Mutating a minibinder against an RRM domain-containing protein

The target was an RRM domain-containing protein from Mesangiospermae.

Target sequence: MLLLYSVSSLVSQLDVKGFFESACGEVSRLRLLGDHVHSTRIAFVEFVMAESAIMALGCSGLIMGTLPVRVSPSKTPVRPPVPRPMMQ

Starting binder sequence: MSLEEAIAIIRKNGGRVRVIIIPEAAIKKGLSKSEREYWERLLREDGIDEDDVRDVIKELMEEQ

Co-folded model of the target and the binder:
């Protein structure tokens, strides 16, 4: 039970991608930040079509699985998920 | 931010959004100081634009 709860509370890239593709349109890139220790996860999502991202604004306040989402525009390019050491 | 402002940003950025996924209890309570510091550091280390970092922290610290 506790392990299933922990897994259920963890949002995966597939969860985010599936949700937004089914509601809005094809996702070209996605980066999901955070971990299961913290209650919040933050994703940066790039859609193939800008119109899909505009539709995603309308998803703000909806529930993905059991968790509400807030959607806002981003000025940050989405990068492939790559571990980054602190070298800067 | 108004819807028109948000749309204008998206048209300029080519289709990028930021999604915050937060349990309802945490929304009502707000973000702890340690969690704020965690996200500030994580976002900056990931190379997130400072405007986005500021907006994320503001959203996480404010209950709506």
């Amino acid at each position: 039970m506790l392990l299933l709860y922990s897994v259920s509370s963890l949002v995966s890239q597939l969860d985010v991608k599936g949700f937004f593709e089914s509601a809005c349109g094809e996702v070209s890139r996605l980066r999901l930040l955070g971990d299961h220790v913290h209650s919040t996860r933050i994703a940066f999502v790039e859609f193939v079509m800008a119109e899909s991202a505009i539709m995603a604004l309308g998803c703000s306040g909806l529930i993905m699985g059991t968790l509400p989402v807030r959607v806002s525009p981003s000025k940050t390019p989405v990068r492939p998920p790559v571990p980054r050491p602190m070298m800067q | 931010m108004s819807l028109e402002e948000a749309i204008a940003i998206i048209r300029k950025n080519g289709g990028r959004v930021r999604v915050i996924i937060i349990p309802e209890a945490a929304i009502k309570k707000g973000l702890s100081k340690s969690e704020r510091e965690y996200w500030e550091r994580l976002l900056r280390e990931d190379g997130i634009d400072e405007d986005d970092v500021r907006d994320v922290i503001k959203e996480l610290m404010e209950e709506q």

All structures and outcomes described here were predicted by computation, not measured.

1. Ile10Val left predicted binding about the same. In the binder's first helix, Ile10 had rested against target Ala50, Ala53, Ile54, Leu57 and Pro73. The shorter valine no longer reached Ala50 or Ile54, suggesting that this edge of the hydrophobic patch was dispensable. The starting design remained the reference, the best design so far and the basis for the next candidate.

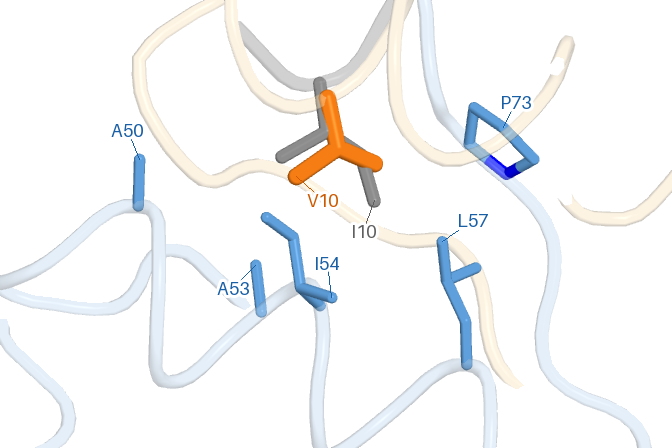
Ile10Val beside target Ala50, Ala53, Ile54, Leu57 and Pro73, with the old side chain gray, the new one orange and target residues blue. In every panel, a dashed line is a polar contact in that particular model; the text goes by what most predictions agree on, which may be fewer bonds.

2. Arg16Lys/Ile20Tyr made little difference to the modelled interaction, and the reference stood. Both positions lay in the binder's strand and kept their backbone hydrogen bonds. Lys16 gave up contact with target Val78 but formed a salt bridge to Glu46, while Tyr20 settled against target Ile42 and Arg70.

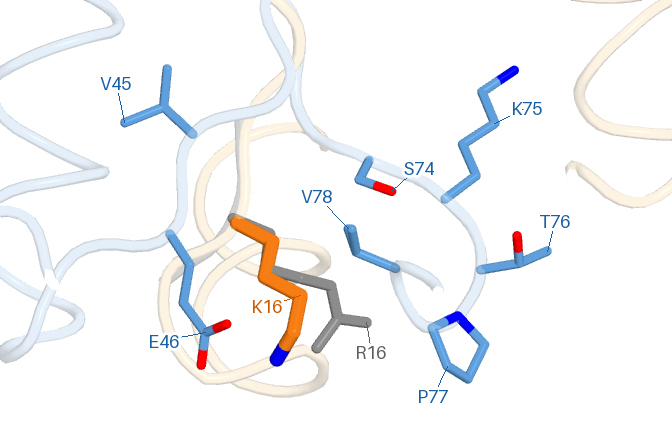
Arg16Lys with target Glu46, Ser74 and Val78.

3. Ile21His/Asp52Ala gave a poorer predicted binder. His21 kept the strand's contacts, added target Val69 and hydrogen-bonded to the backbone of Met64 and Leu67. In the binder's fourth helix, Ala52 lost aspartate's hydrogen bonds to target Lys75 and Thr76. That loss, or a polar ring in largely hydrophobic surroundings, could have been responsible.

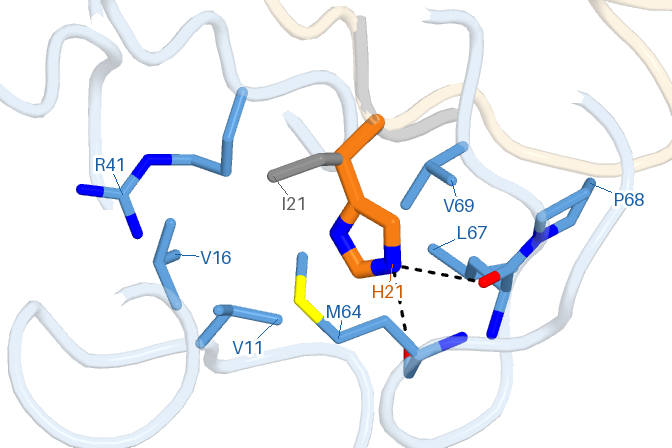
Ile21His among target Val11, Arg41, Met64, Leu67 and Val69.

4. With Pro23Leu/Asp52Leu, predicted binding was reduced. Just past the binder's strand, Leu23 exchanged proline's contacts with target Ser39 and Leu67 for Arg41 and Val69, while Leu52 lost the hydrogen bonds to target Lys75 and Thr76. The binder shifted, and its residues 18 and 19 took over backbone partners from 16 and 17, as though the strand had slipped.

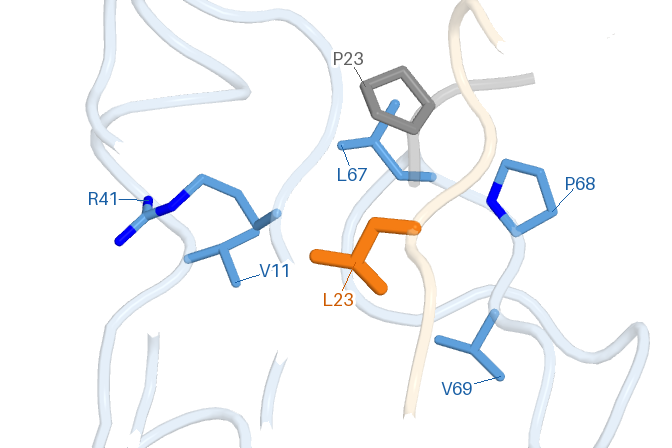
Pro23Leu near target Arg41, Leu67 and Val69, with the old binder laid onto the new pose.

5. Arg16Glu/Glu59Gln weakened the modelled interaction. Binder Arg16 had lain against target Glu46, a contact that glutamate lost, plausibly because like charges repel. In the binder's fourth helix, Gln59 dropped the hydrogen bond to target Ser72. The two effects could not be separated.

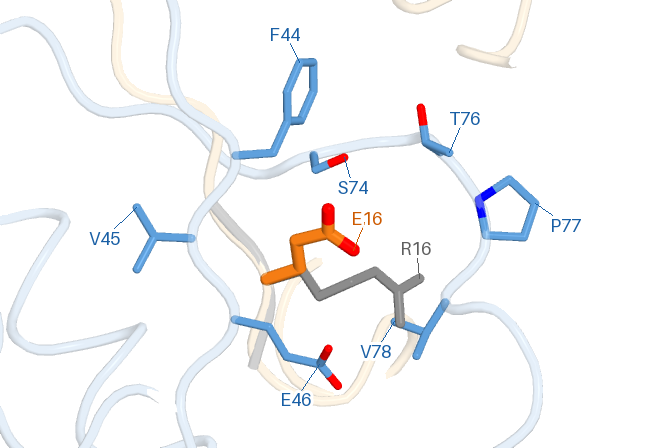
Arg16Glu alongside target Glu46, Ser74 and Val78.

6. The Arg18Leu/Ile27Leu candidate was about as likely to bind as the reference, by the model, and was not kept. Leu18 preserved the contact with target Phe44 and backbone pairing with Ser72, but lost arginine's hydrogen bond to Pro73. In the binder's second helix, residue 27 moved from target Pro68 to Arg70, which also gained a salt bridge with binder Glu59.

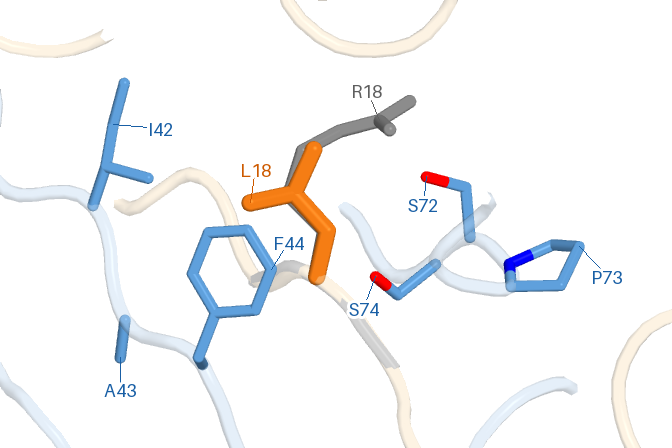
Arg18Leu next to target Phe44, Ser72 and Pro73.

7. Asn13Ser/Glu35Ala reduced predicted binding. Binder Asn13, in the first helix, had hydrogen-bonded to the backbone of target Ser74, and binder Glu35, in the third, to target Ser39. The shorter replacements only grazed the target, so at least one of those polar links probably mattered.

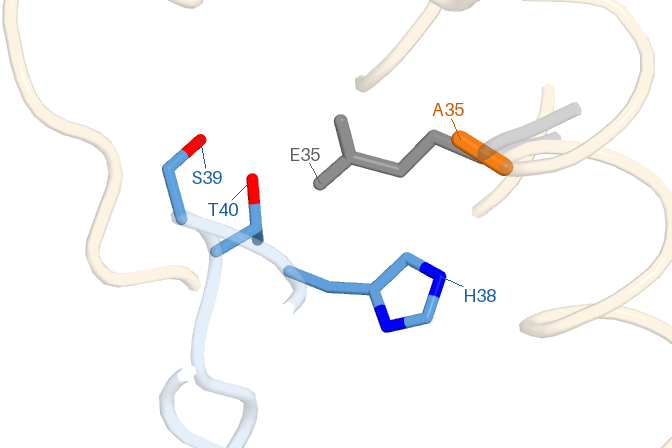
Glu35Ala facing target His38, Ser39 and Thr40.

8. The modelled interaction got weaker with Glu45Arg/Glu59Pro. Binder position 45, in the third helix, had no lasting target contact before or after. Pro59 lost the hydrogen bond to target Ser72 and, lacking a backbone amide hydrogen, may have disturbed the fourth helix. An indirect effect of the charge reversal also remained possible.

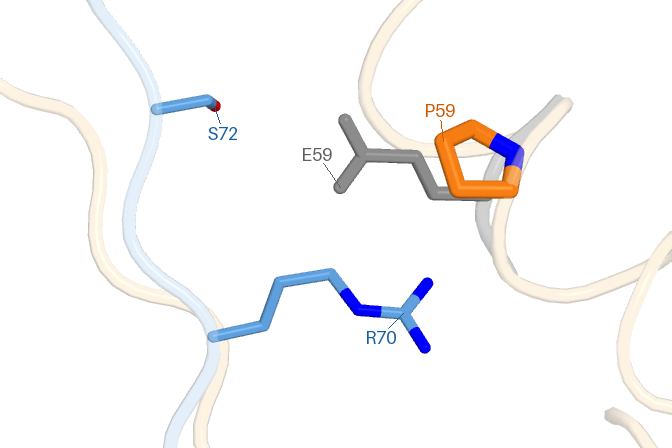
Glu59Pro with target Arg70 and Ser72.

9. Ile21Tyr produced a poorer predicted binder. Tyrosine retained isoleucine's contacts with target Val11, Arg41, Met64 and Leu67 and added Val69, so the contacts alone did not explain the decline. The site may suit a compact aliphatic side chain better than a ring, which would also fit the histidine in candidate 3.

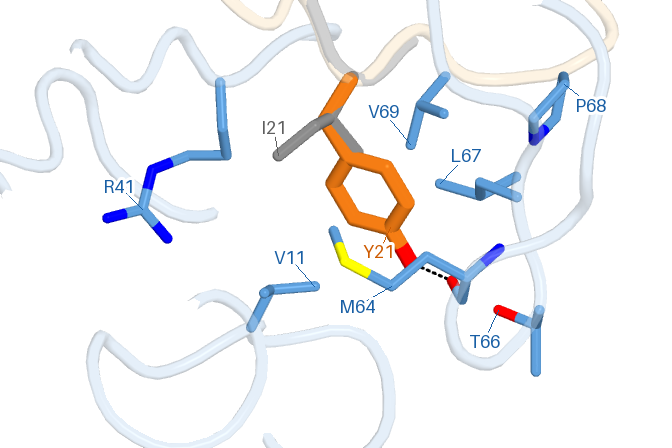
Ile21Tyr among target Val11, Arg41, Met64, Leu67 and Val69.

10. Ile20Leu improved predicted binding and became the new reference. The strand kept its backbone pairing with target Arg70, and leucine, which branches farther from the backbone, added a hydrophobic contact with target Ile42. Tyrosine had also reached Ile42 in candidate 2 without a net gain, so either leucine's shape mattered or the accompanying mutation had masked a benefit there.

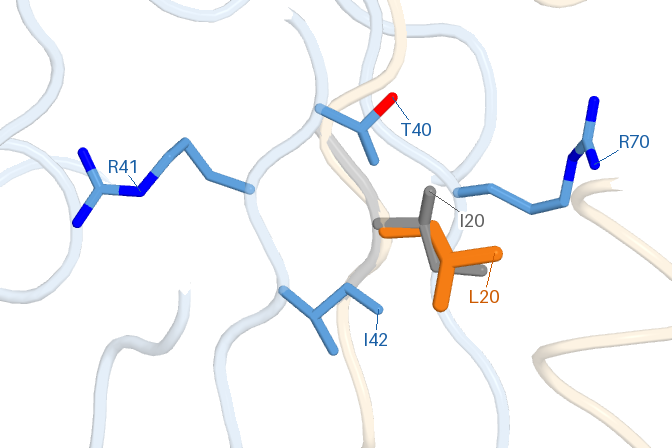
Ile20Leu beside target Thr40, Arg41, Ile42 and Arg70.

11. Arg18Lys/Glu59Arg strengthened the modelled interaction, and both mutations joined Leu20 in the reference. Lys18 stayed against target Phe44 and added hydrogen bonds to Ser72 and the Pro73 backbone. Binder Glu59 had by now only skimmed the target, whereas Arg59 leaned on Ser72 and bonded to Arg70 through its own backbone. Binder Asp55 also gained a hydrogen bond to target Ser72. This richer polar network probably helped, though neither mutation could be credited alone.

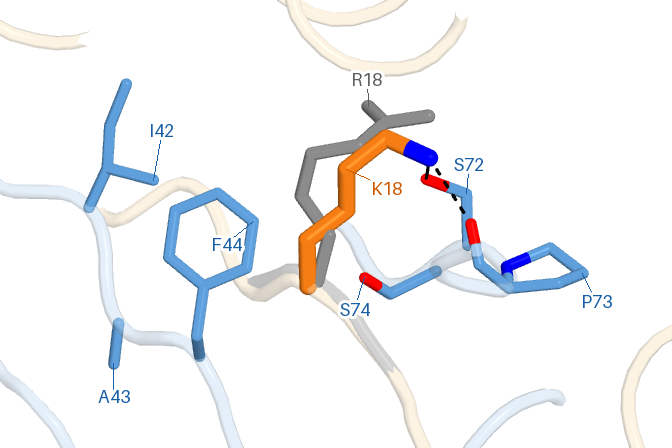
Arg18Lys next to target Phe44, Ser72 and Pro73.

12. Ile48Met/Asp52Gln made the design far less likely to bind, by the model. In a binder loop, Met48 kept target Phe44 but lost Thr76. Binder Asp52 had hydrogen-bonded to target Ser74, Lys75 and Thr76, whereas glutamine merely touched Thr76. As in candidates 3 and 4, losing the short carboxylate was a plausible cause, but it was never changed alone.

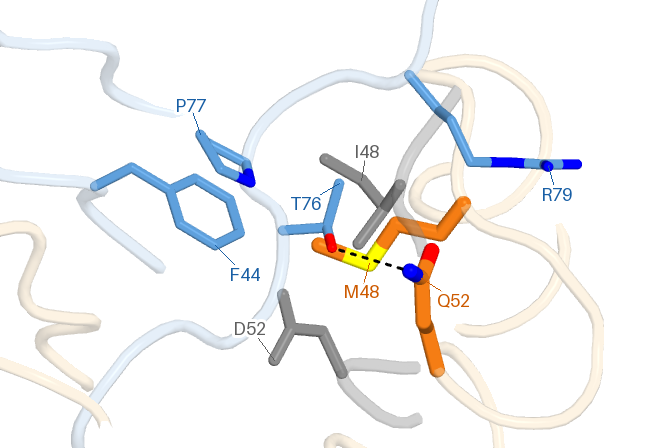
Ile48Met/Asp52Gln near target Phe44, Thr76, Pro77 and Arg79, with the old binder laid onto the new pose.

13. After Asp49Ser, predicted binding was essentially unchanged, and the reference stayed as it was. This binder loop residue kept its backbone hydrogen bond to target Thr76 and traded contact with Lys75 for a side-chain bond to Thr76. Binder Ile9 picked up target Lys75, perhaps evening the exchange.

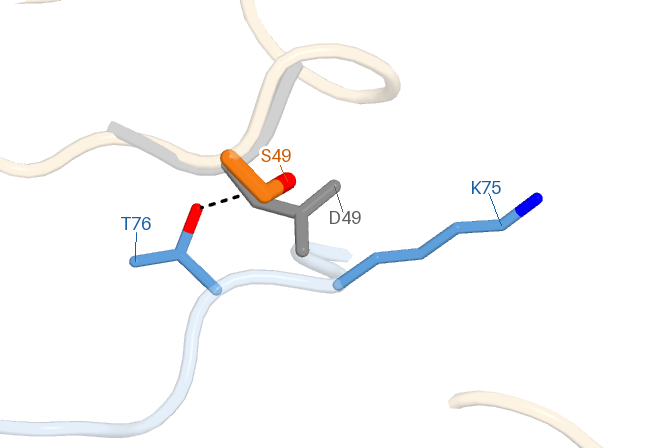
Asp49Ser with target Lys75 and Thr76.

14. Tyr38Phe/Asp49Ser yielded a far better predicted binder, and the pair entered the reference. In the binder's third helix, Tyr38 had hydrogen-bonded to target Asp35 and touched His38. Without the hydroxyl, the ring lay against both, and binder Glu35 also met target His38. Ser49 kept its backbone bond to target Thr76. Since Asp49Ser alone had been neutral, Tyr38Phe probably drove the gain, at least alongside serine, perhaps by seating the ring more snugly.

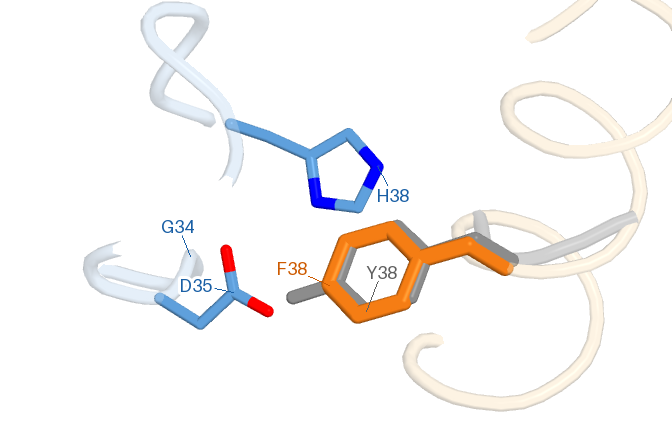
Tyr38Phe facing target Gly34, Asp35 and His38.

15. Glu62His led to a weaker modelled interaction. Near the binder's C-terminus, the backbone of Glu62 had hydrogen-bonded to target Arg70, but histidine made no stable contact. Binder Arg59 also lost its bond to target Arg70, and binder Asp55 its bond to target Ser72. The negative charge may have helped hold this end near the target's arginine.

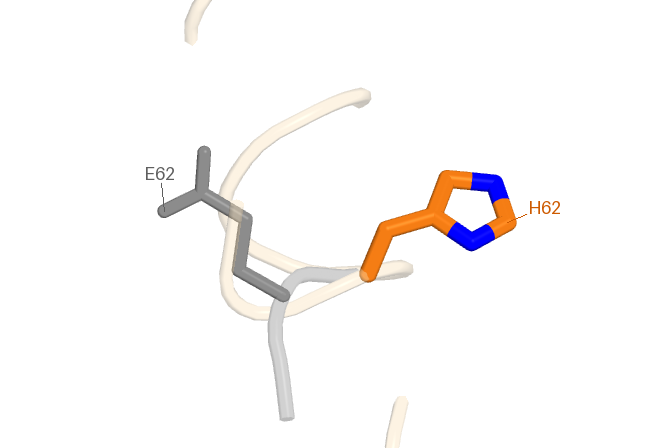
Glu62His with the old binder laid onto the new pose and no target residue close enough to draw.

16. Predicted binding was sharply reduced by Phe38Arg. Arginine formed a salt bridge with target Asp35 and still touched His38, but binder Glu35 and Glu62 lost their respective contacts with target His38 and Arg70. Both tyrosine and arginine had now offered Asp35 a polar partner and fared worse than phenylalanine, suggesting that a flat, nonpolar face was worth more here.

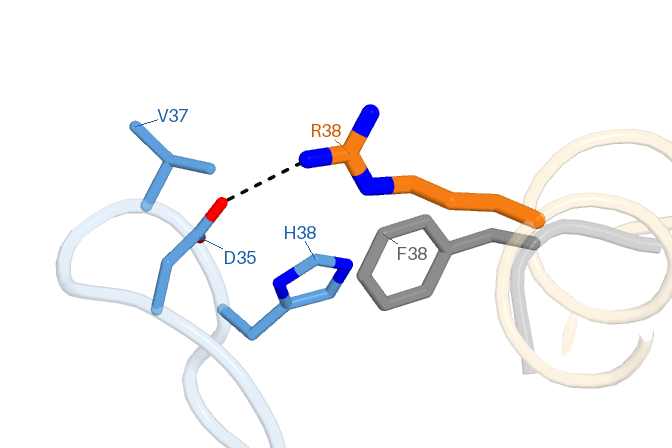
Phe38Arg beside target Asp35, Val37 and His38.

17. The Ile21Leu/Ile22Met candidate was less likely to bind, by the model. Leu21 kept its partners and added target Val69, but Met22 lost backbone pairing with target Pro68 and contact with Arg70, touching Thr40 instead. Binder Val19 also parted from target Val69 and Val71. Beta-branched residues such as isoleucine favor strands, so replacing both may have loosened this segment.

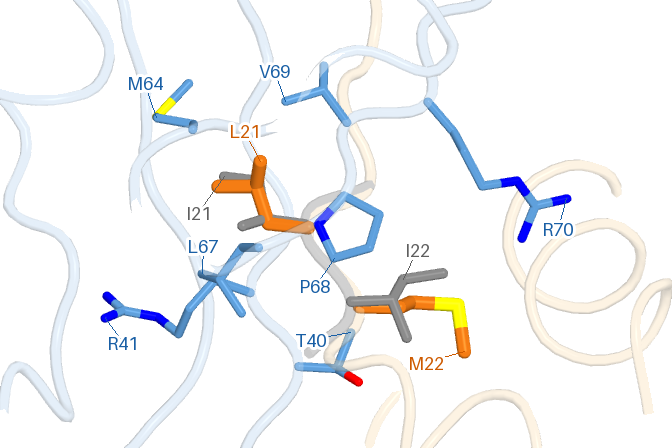
Ile21Leu/Ile22Met among target Thr40, Arg41, Met64, Leu67, Pro68, Val69 and Arg70.

18. Val19Gly made the modelled interaction much weaker. From the middle of the binder's strand, valine had nestled against target Phe20, Val69 and Val71. Glycine kept the backbone pairing with target Ala43 but had no side chain for that hydrophobic cluster, probably leaving a cavity and a more flexible strand.

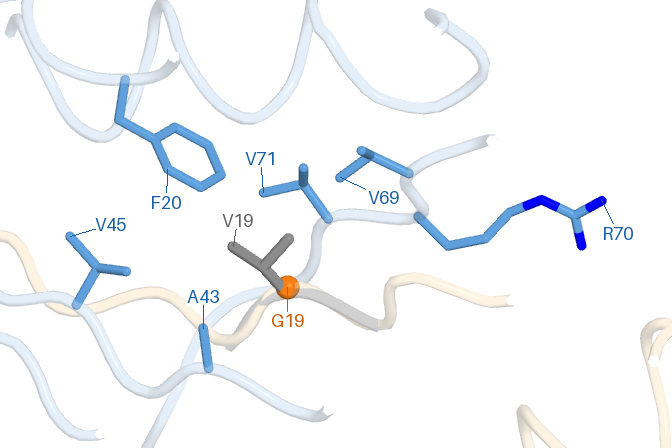
Val19Gly with target Phe20, Ala43, Val69 and Val71.

19. Ile10Val, made on the current reference, again left predicted binding about the same and was not kept. Valine gave up target Ala50 and Ile54 while holding Ala53, Leu57 and Pro73. The position thus tolerated a slightly smaller hydrophobic residue in both backgrounds.

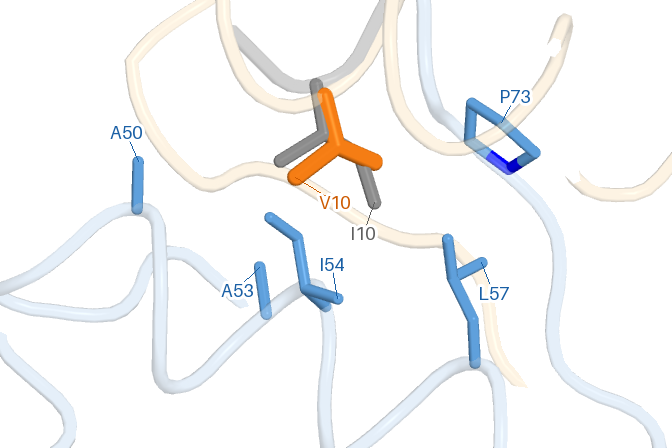
Ile10Val beside target Ala50, Ala53, Ile54, Leu57 and Pro73.

The best design overall was candidate 14, carrying Arg18Lys/Ile20Leu/Tyr38Phe/Asp49Ser/Glu59Arg. It was a far better predicted binder than the starting design, and its interface was modelled with confidence.

Final binder sequence: MSLEEAIAIIRKNGGRVKVLIIPEAAIKKGLSKSEREFWERLLREDGISEDDVRDVIKRLMEEQ

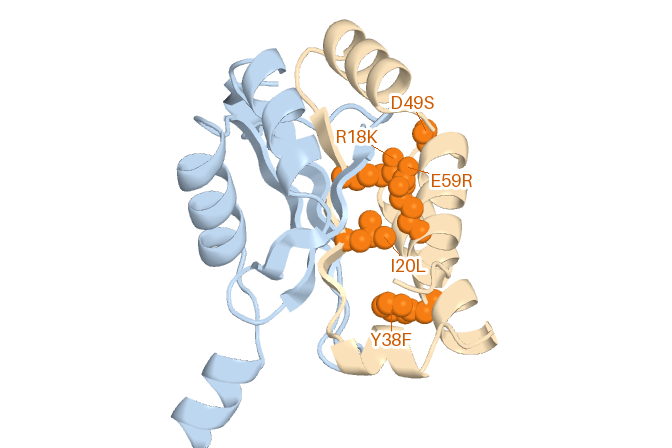
The whole final complex, with the target pale blue, the binder pale orange and side chains that differ from the start as orange spheres.

Against this target, the predictions favored a binder strand, residues 16 to 22, that paired its backbone with target Arg41 to Val45 on one side and Pro68 to Ser74 on the other. Its preferred hydrophobic side chains were aliphatic: Val19 against target Phe20, Val69 and Val71, Leu20 against target Ile42, and Ile21 against target Met64 and Leu67. In the binder's helices, position 38 did best as phenylalanine against target Asp35 and His38, while position 10 accepted isoleucine or valine. Binder Trp39 also lay across target Leu33, Gly34 and Thr40 to Ile42, but was never varied.

Among polar residues, the favored binder kept Asp52 at the target's Ser74 to Thr76 loop, combined Lys18 with Arg59 around target Ser72, and retained Glu62 near target Arg70. The predictions disfavored glycine at binder position 19, tyrosine at 21, arginine at 38 and histidine at 62. Paired mutations also argued, less directly, against replacing Asp52 or Ile22, shortening Asn13 and Glu35, or placing glutamate at 16 or proline at 59. An added hydrogen bond or salt bridge did not guarantee better predicted binding, and the clearest gains came with small changes in how a hydrophobic side chain met the target.